# Reviewing a minibinder against a RimI-like acetylase

The starting design was a 64-residue, three-helix minibinder that lay against a ribosomal protein S18 acetylase RimI-like enzyme from Bacillota, mainly through its third helix and C-terminal tail.

Target sequence: MKIRRIQEADLWTVAYIIRRNLDEVMAEQHSPAVIEKYKNQNTQEKLLKQMDWKEIYVVEDHSGIIATGAIASFGGQNKPRYSISNFFVKPELQHKGVGKLLMEHLLNEARKKNALTLHVPSSNNAVAFYEKMGFVTDKIQDDREDEITWLTMAMK

Starting binder: QFFSKEEADRLIALVPAFKDDPEYRRLVSELRAAMSKDGSSDPLSPEAQRLARRLFSKIFAALF

Predicted starting complex, target first:
């Protein structure tokens, strides 16, 4: 398996992986309105625009792209803080260590950037995965209207 | 405390340009108003912090 930066030629496949997760995994635990909202925010065109301010990675194997995940700055230079987003593995390849591999890559990128903290918005089904990776629920950052649980990790 | 004025200004600058979402526009308007009442000082007021946290979530949780 290889981890690399996304290219424009990958956007259709990445949007498809995201849409499959929304329809096949997350729809079981989230309202149709929230699912539709996130589909509309992550079309191929919208992902192209996100490339301007996120570092988007893909995981490739012999079958092609199997996972995606991004890191982006939201802190100032004096307090470097980063958010992970668009973190998805093909539904049929979940629970097989692909997510852990990609998360370890993103953690290494955060360390290279001297991140003080790393933040991730989680769907209901993914909270346990992030907790296993060392994230803790941010009880102050409550966004239940959009059905999001925010988690954080202090780096170092 | 969580967001400085500079960080809140950066959040405002990230609002999507071609999709006018009434919720995003409302949050940006409310945050600007709250920051204006603070006199451009750090730390931001509790109201400005709450609005900045909400805007942060709307921008960065565009996908889980």
């Amino acid at each position: 398996m290889k981890i690399r930066r996304i290219q424009e030629a990958d956007l259709w496949t990445v949007a498809y992986i995201i849409r499959r997760n929304l329809d096949e995994v997350m729809a079981e635990q989230h309202s149709p309105a929230v699912i539709e909202k996130y589909k509309n925010q992550n079309t191929q065109e919208k992902l192209l625009k996100q490339m301007d301010w996120k570092e988007i990675y893909v995981v490739e194997d012999h079958s092609g792209i199997i996972a995606t995940g991004a890191i982006a700055s939201f802190g100032g230079q004096n307090k470097p803080r980063y958010s992970i987003s668009n973190f998805f593995v093909k539904p049929e390849l979940q629970h097989k260590g692909v997510g852990k591999l990609l998360m370890e890559h993103l953690l290494n990128e955060a360390r290279k950037k001297n991140a003080l903290t790393l933040h991730v918005p989680s769907s209901n089904n993914a909270v346990a995965f992030y907790e296993k990776m060392g994230f803790v629920t941010d009880k102050i950052q409550d966004d239940r209207e959009d059905e999001i649980t925010w988690l954080t990790m202090a780096m170092k | 405390q969580f967001f400085s004025k500079e960080e809140a200004d950066r959040l405002i600058a990230l609002v999507p340009a071609f999709k006018d979402d009434p919720e995003y526009r409302r949050l940006v308007s409310e945050l600007r108003a709250a920051m204006s009442k603070d006199g451009s000082s750090d730390p931001l007021s509790p109201e400005a912090q709450r609005l900045a946290r909400r805007l942060f979530s709307k921008i960065f949780a565009a996908l889980f």

The binder's N-terminus and first helix met target W53 and the loop around target F74. Along the third helix, binder F56, F60 and A61 gathered around target W150, while polar side chains faced the target's acidic stretch from D138 to D146. The tail ended with F64 against target M26 and Y38.

All structures and binding effects here are computed predictions, not experimental findings.

## 1. E7L and L14S

In the first helix, binder E7 formed a salt bridge with target R81 and a hydrogen bond to the target G76 backbone, while L14 rested on target W53. Compared with the start, the mutations were predicted to reduce affinity greatly and were dropped. No reliable binding arrangement emerged. Losing either the charge pair or the hydrophobic contact could have been responsible.

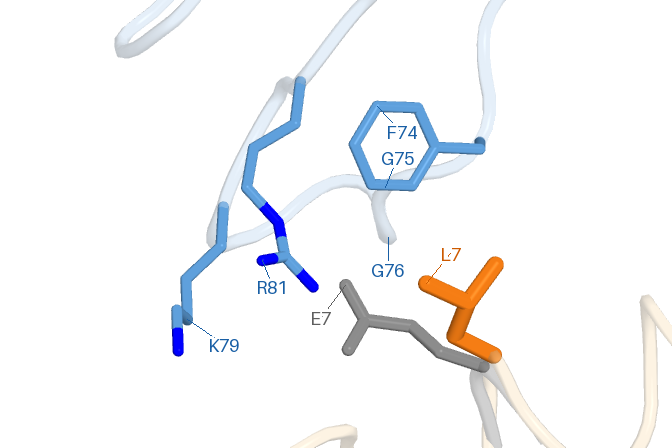
E7L overlaid on the earlier pose, with the old side chain gray, the new one orange and target residues, including G76 and R81, blue. The close-ups each come from a single predicted structure, whose polar contacts are dashed; the text counts only contacts that most of the models share.

## 2. E7I

Isoleucine replaced the glutamate that paired with target R81. With this mutation, the binder was expected to bind less strongly, so E7 stayed. I7 lay against target F74, G75 and R81, but the binder shifted and its third helix lost hydrogen bonds to target Q141 and W150. Nonpolar contact apparently could not replace the glutamate's polar anchoring.

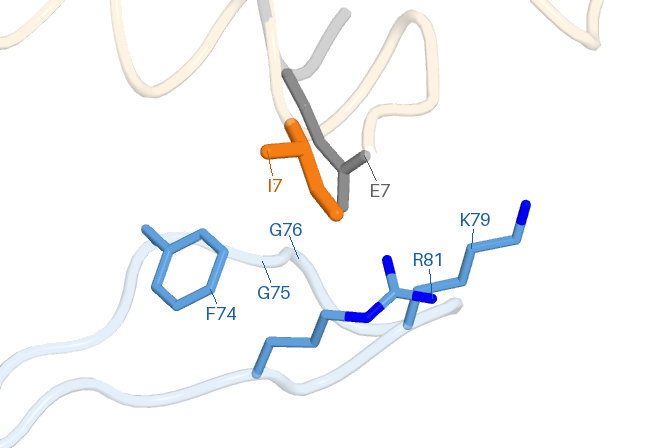
E7I beside target F74, G75 and R81.

## 3. F56I and A62E

In the third helix, F56 contacted target F74 and W150, and the backbone of binder A62 hydrogen-bonded to target N42. The pair was modelled as highly detrimental to binding and was discarded. The binder could not be placed with confidence. Removing an aromatic ring and adding a negative charge were both plausible causes.

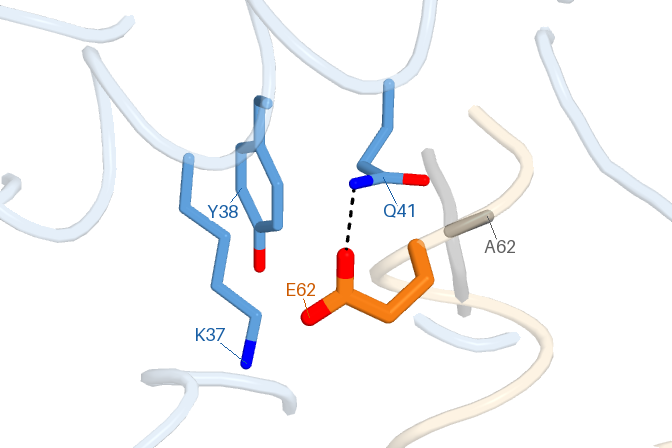
A62E near target K37, Y38 and Q41.

## 4. S57G

Binder S57, in the third helix, hydrogen-bonded to target D143 and W150. The predicted result was a wash, and serine stayed. Glycine only grazed those residues, and binder F64 lost its backbone bonds to target N86 and F87. The contacts did not explain why these losses cost so little.

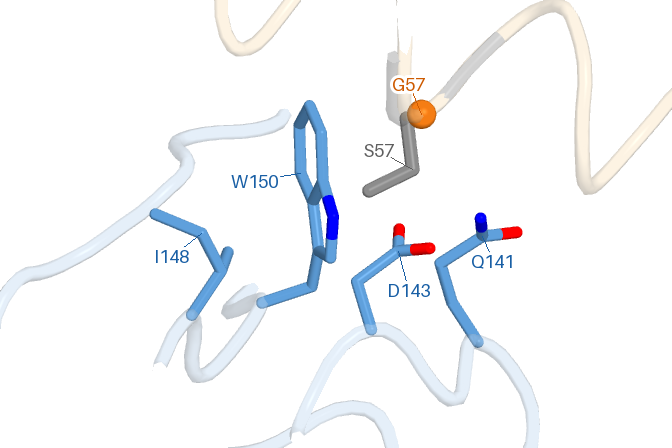
S57G beside target D143 and W150.

## 5. L63G

In the tail, L63 leaned against target N42 and N86. Glycine was predicted to enhance affinity, making this the best design so far. G63 made only light contact, binder A62 gained contact with target Q41, and binder F64 lost its backbone bond to target F87. A smaller, more flexible residue may have let the tail settle with less strain.

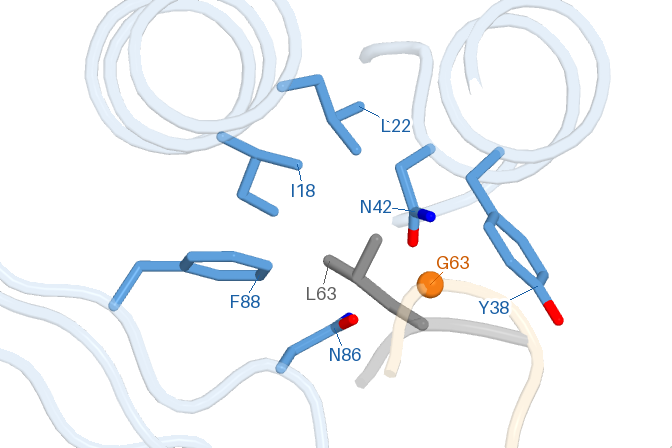
L63G among target Y38, N42, N86 and F88.

## 6. A17S

A17, in the first helix, had no consistent contact with the target. With serine there, the binder was expected to bind about as strongly as the L63G design, and the mutation was not kept. S17 just brushed target W53, probably too peripheral a contact for a hydroxyl to matter.

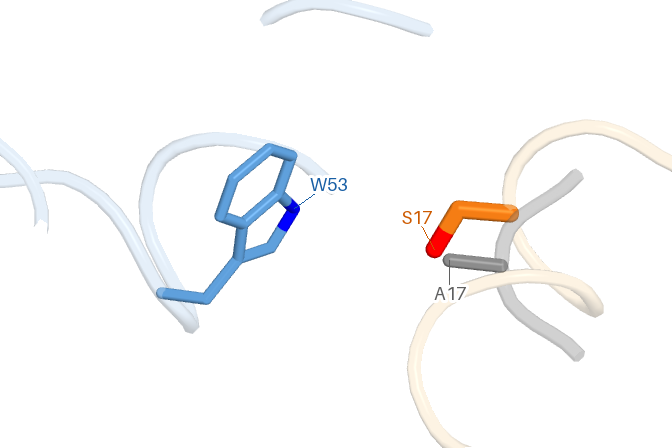
A17S near target W53.

## 7. A17S and A62R

The same serine was combined with arginine at binder position 62, where alanine touched target Q41. The pair was modelled as roughly neutral for binding and was not adopted. S17 skimmed target K49 and W53, while R62 kept the contact with target Q41 without adding a salt bridge. A long, positive side chain seemed tolerated there.

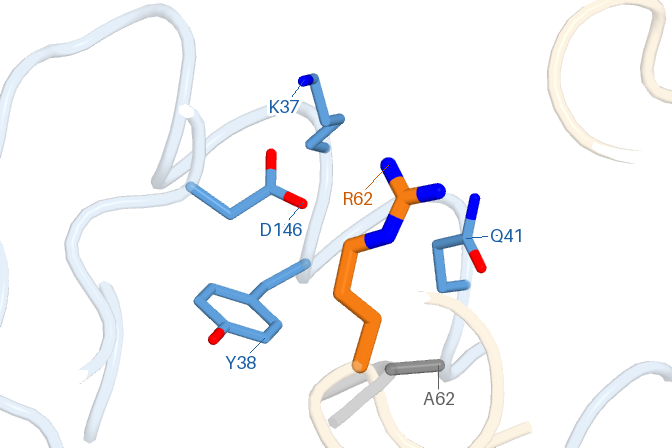
A62R with target K37, Q41 and D146.

## 8. S57M and K58N

Binder S57 bonded to target D143 and W150, and its neighbor K58 formed a salt bridge with target D146 while close to the like-charged target K37. The predicted result was a large setback, and neither mutation was kept. M57 touched target W150 without the hydrogen bonds, N58 found no lasting partner, and the binder shifted. Since glycine had been tolerated at 57, methionine's bulk or the missing salt bridge seemed likelier causes than the missing hydroxyl.

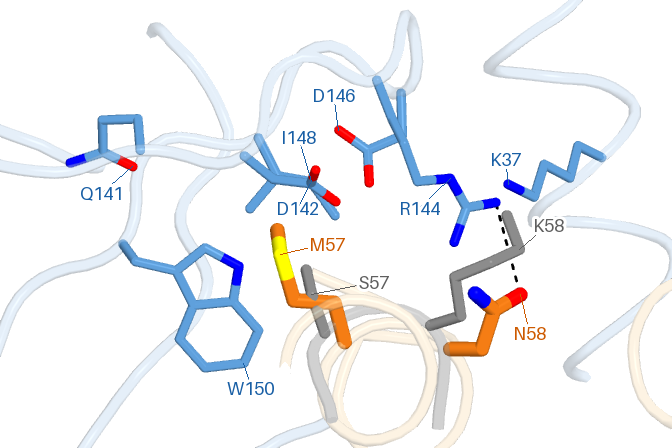
S57M and K58N near target K37, D146 and W150.

## 9. A61M and F64L

Binder A61 nestled against target P121, I148 and W150, while F64 filled a site including target L22, M26 and Y38. Together the mutations were predicted to reduce affinity, so the pair was set aside. M61 contacted target Y38 instead of alanine's partners, and L64 made only glancing contacts, without the backbone bond to target N86. Methionine may have been too large and displaced the tail, though this design did not separate the two effects.

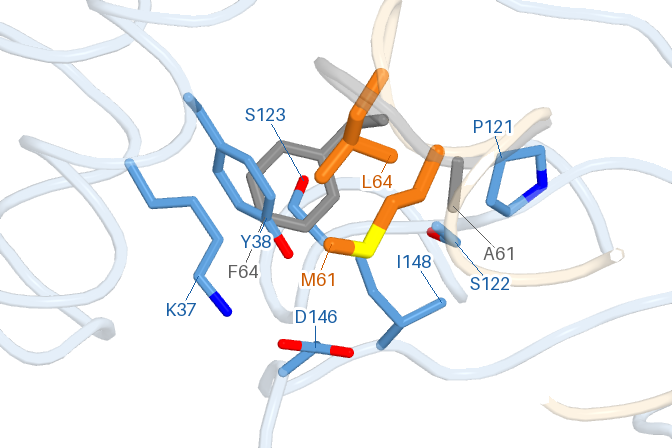
A61M and F64L among target Y38, P121 and I148.

## 10. S57M and F60N

Methionine again replaced the serine bonded to target D143 and W150, and asparagine replaced binder F60, which sat among target W53, F74 and W150. This binder was expected to bind far less strongly and was dropped. M57 again lacked serine's hydrogen bonds. N60 hydrogen-bonded to target S83 but lost contact with target W53. A small amide probably filled this aromatic site poorly, although M57 could have shared the blame.

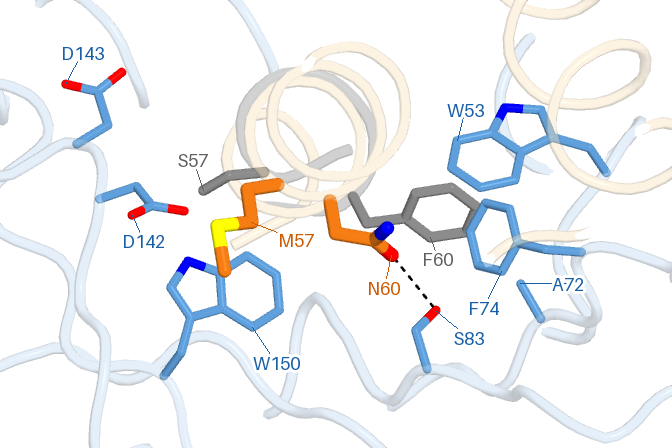
S57M and F60N with target W53, F74, S83 and W150.

## 11. G63W and F64W

Tryptophan replaced both the lightly engaged G63 and the terminal F64, which lay against target M26 and Y38. The pair was modelled as severely detrimental to binding and was rejected. W63 took over much of the phenylalanine's site, while W64 moved to target A126 and Y130 and lost the backbone bond to target N86. Two large rings probably could not fit the tail's previous arrangement.

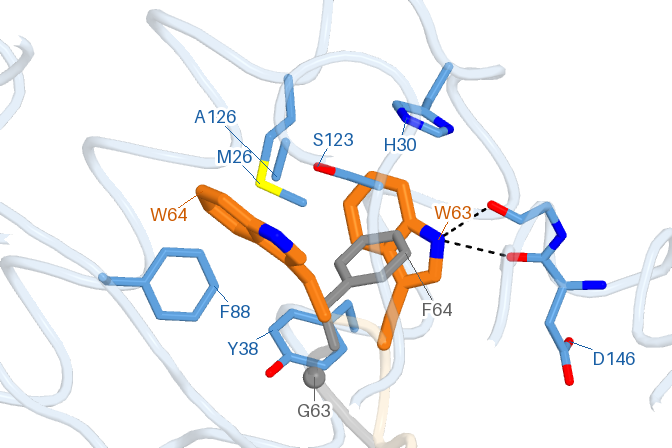
G63W and F64W with target M26, Y38 and A126.

## 12. S29A and F64L

S29, in the second helix, had no stable target contact. Binder F64 occupied the site around target M26 and Y38, its backbone bonded to target N86. The mutations were predicted to enhance affinity, and both joined L63G in the best design so far.

L64 fitted against target M26, Y38, F88 and I148 and kept its backbone bond, while binder G63 gained its own to target N86. Leucine may have seated the tail better, which cast further suspicion on A61M in design 9. Binder A29 stayed out of the interface, but alanine could have helped by stabilizing its helix.

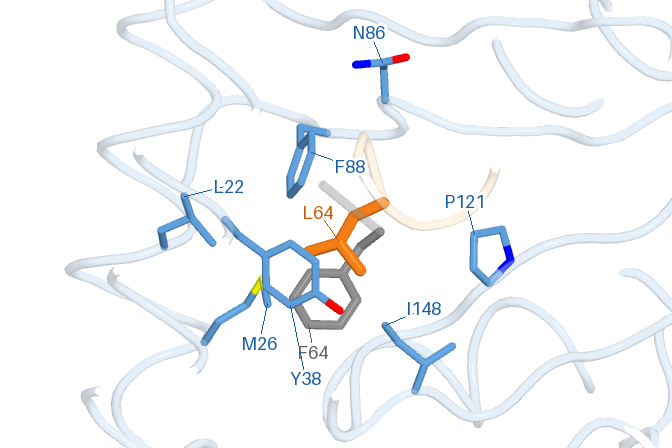
F64L among target M26, Y38, N86 and F88.

## 13. A61G

This mutation removed the binder methyl group lying against target P121, I148 and W150. It was a predicted setback, so alanine stayed. Glycine scarcely reached those residues, and binder E7 lost its hydrogen bond to target G76. The methyl probably filled a small hollow, and glycine may also have loosened the helix.

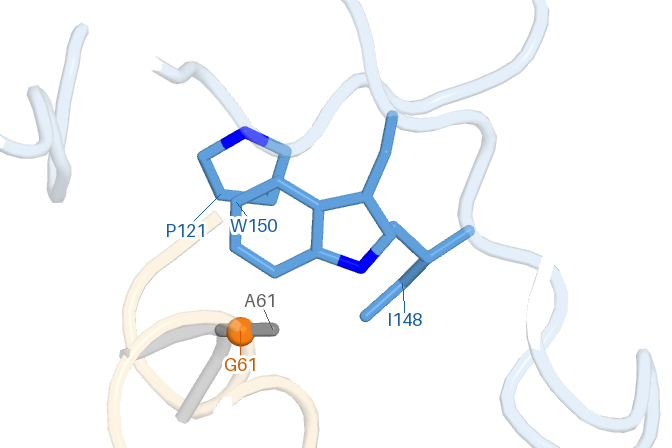
A61G beside target P121, I148 and W150.

## 14. A17M and L64R

Binder A17 now grazed target W53, and L64 sat against target M26, Y38, F88 and I148. With both mutations, the binder was expected to bind less strongly, and neither was retained. M17 gained contact with target K49 and W53. R64 still bonded to target N86 and touched target Y38, but lost leucine's other hydrophobic partners. A charge in that largely nonpolar site was the likelier cause, though it was not tested alone.

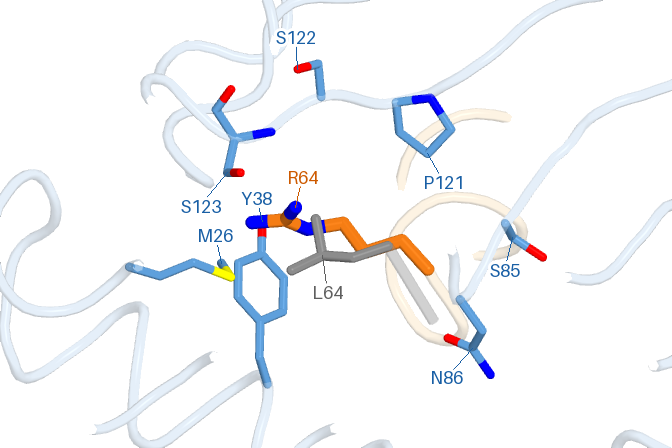
L64R with target M26, Y38, N86 and S123.

## 15. A62E

Binder A62 touched target Q41 and bonded through its backbone to target N42. Glutamate alone was modelled as detrimental to binding and was not kept. The backbone bond survived, but the contact with target Q41 disappeared, as did the bond from binder G63 to target N86. Arginine had been tolerated on an earlier design, so negative charge seemed a likelier problem than size.

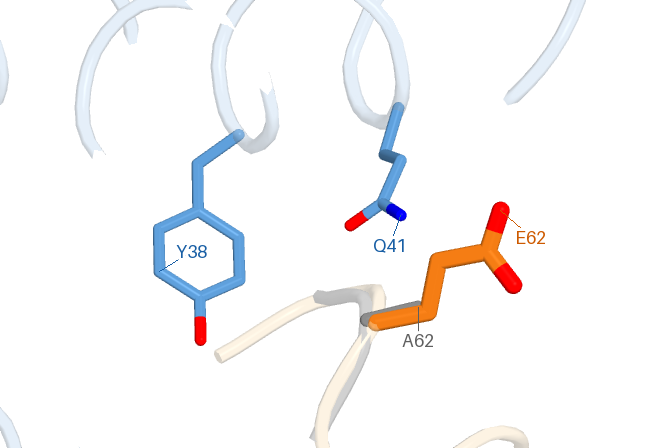
A62E beside target Y38 and Q41.

## 16. F3L and S4D

At the binder's N-terminus, F3 rested on target F74, and S4 had no regular partner. The pair was a predicted setback and was dropped. L3 still touched target F74, and binder D4 and E7 gained salt bridges with target K79. However, hydrogen bonds were lost from binder E7 to target G76 and from the binder R53 backbone to target Q141. The new charge pairs apparently did not offset those losses or the missing ring.

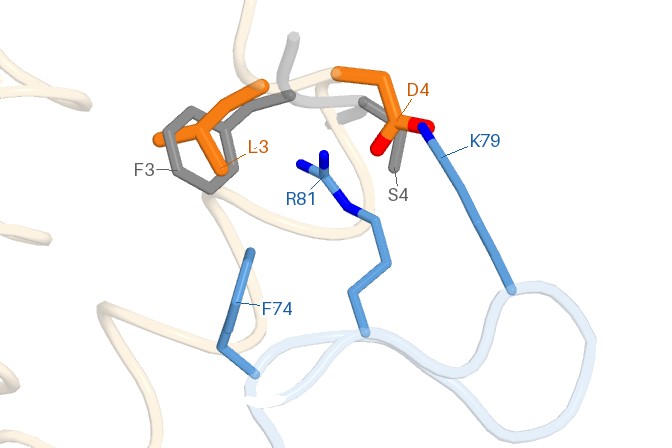
F3L and S4D near target F74, K79 and R81.

## The final design

Design 12 was the overall best. It carried S29A, L63G and F64L and was predicted to bind far better than the start.

Final binder: QFFSKEEADRLIALVPAFKDDPEYRRLVAELRAAMSKDGSSDPLSPEAQRLARRLFSKIFAAGL

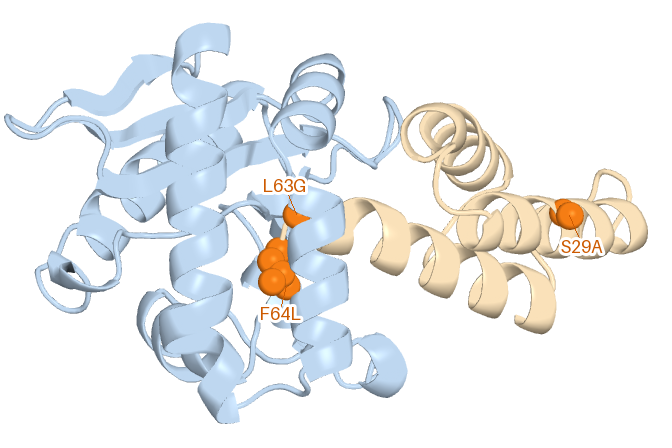
The final complex, with the target pale blue, the binder pale orange and the side chains changed by S29A, L63G and F64L as orange spheres.

## What this target wants from a binder

The predictions favored a third helix presenting aromatic F56 and F60 to target F74 and W150, although each was changed only alongside another residue. Binder position 61 suited alanine, and position 57 accepted serine or glycine. The preferred tail had glycine at 63 and leucine at 64, with both backbones bonded to target N86 and the leucine in the hydrophobic site around target M26 and Y38. Binder E7 anchored the first helix to target R81 and G76, while binder K58 paired with target D146.

The predictions argued against a hydrophobic residue at binder position 7, glycine at 61 and glutamate at 62. Less directly, paired mutations warned against methionine at 57 or 61, a small polar residue at 60, tryptophans in the tail and arginine at 64.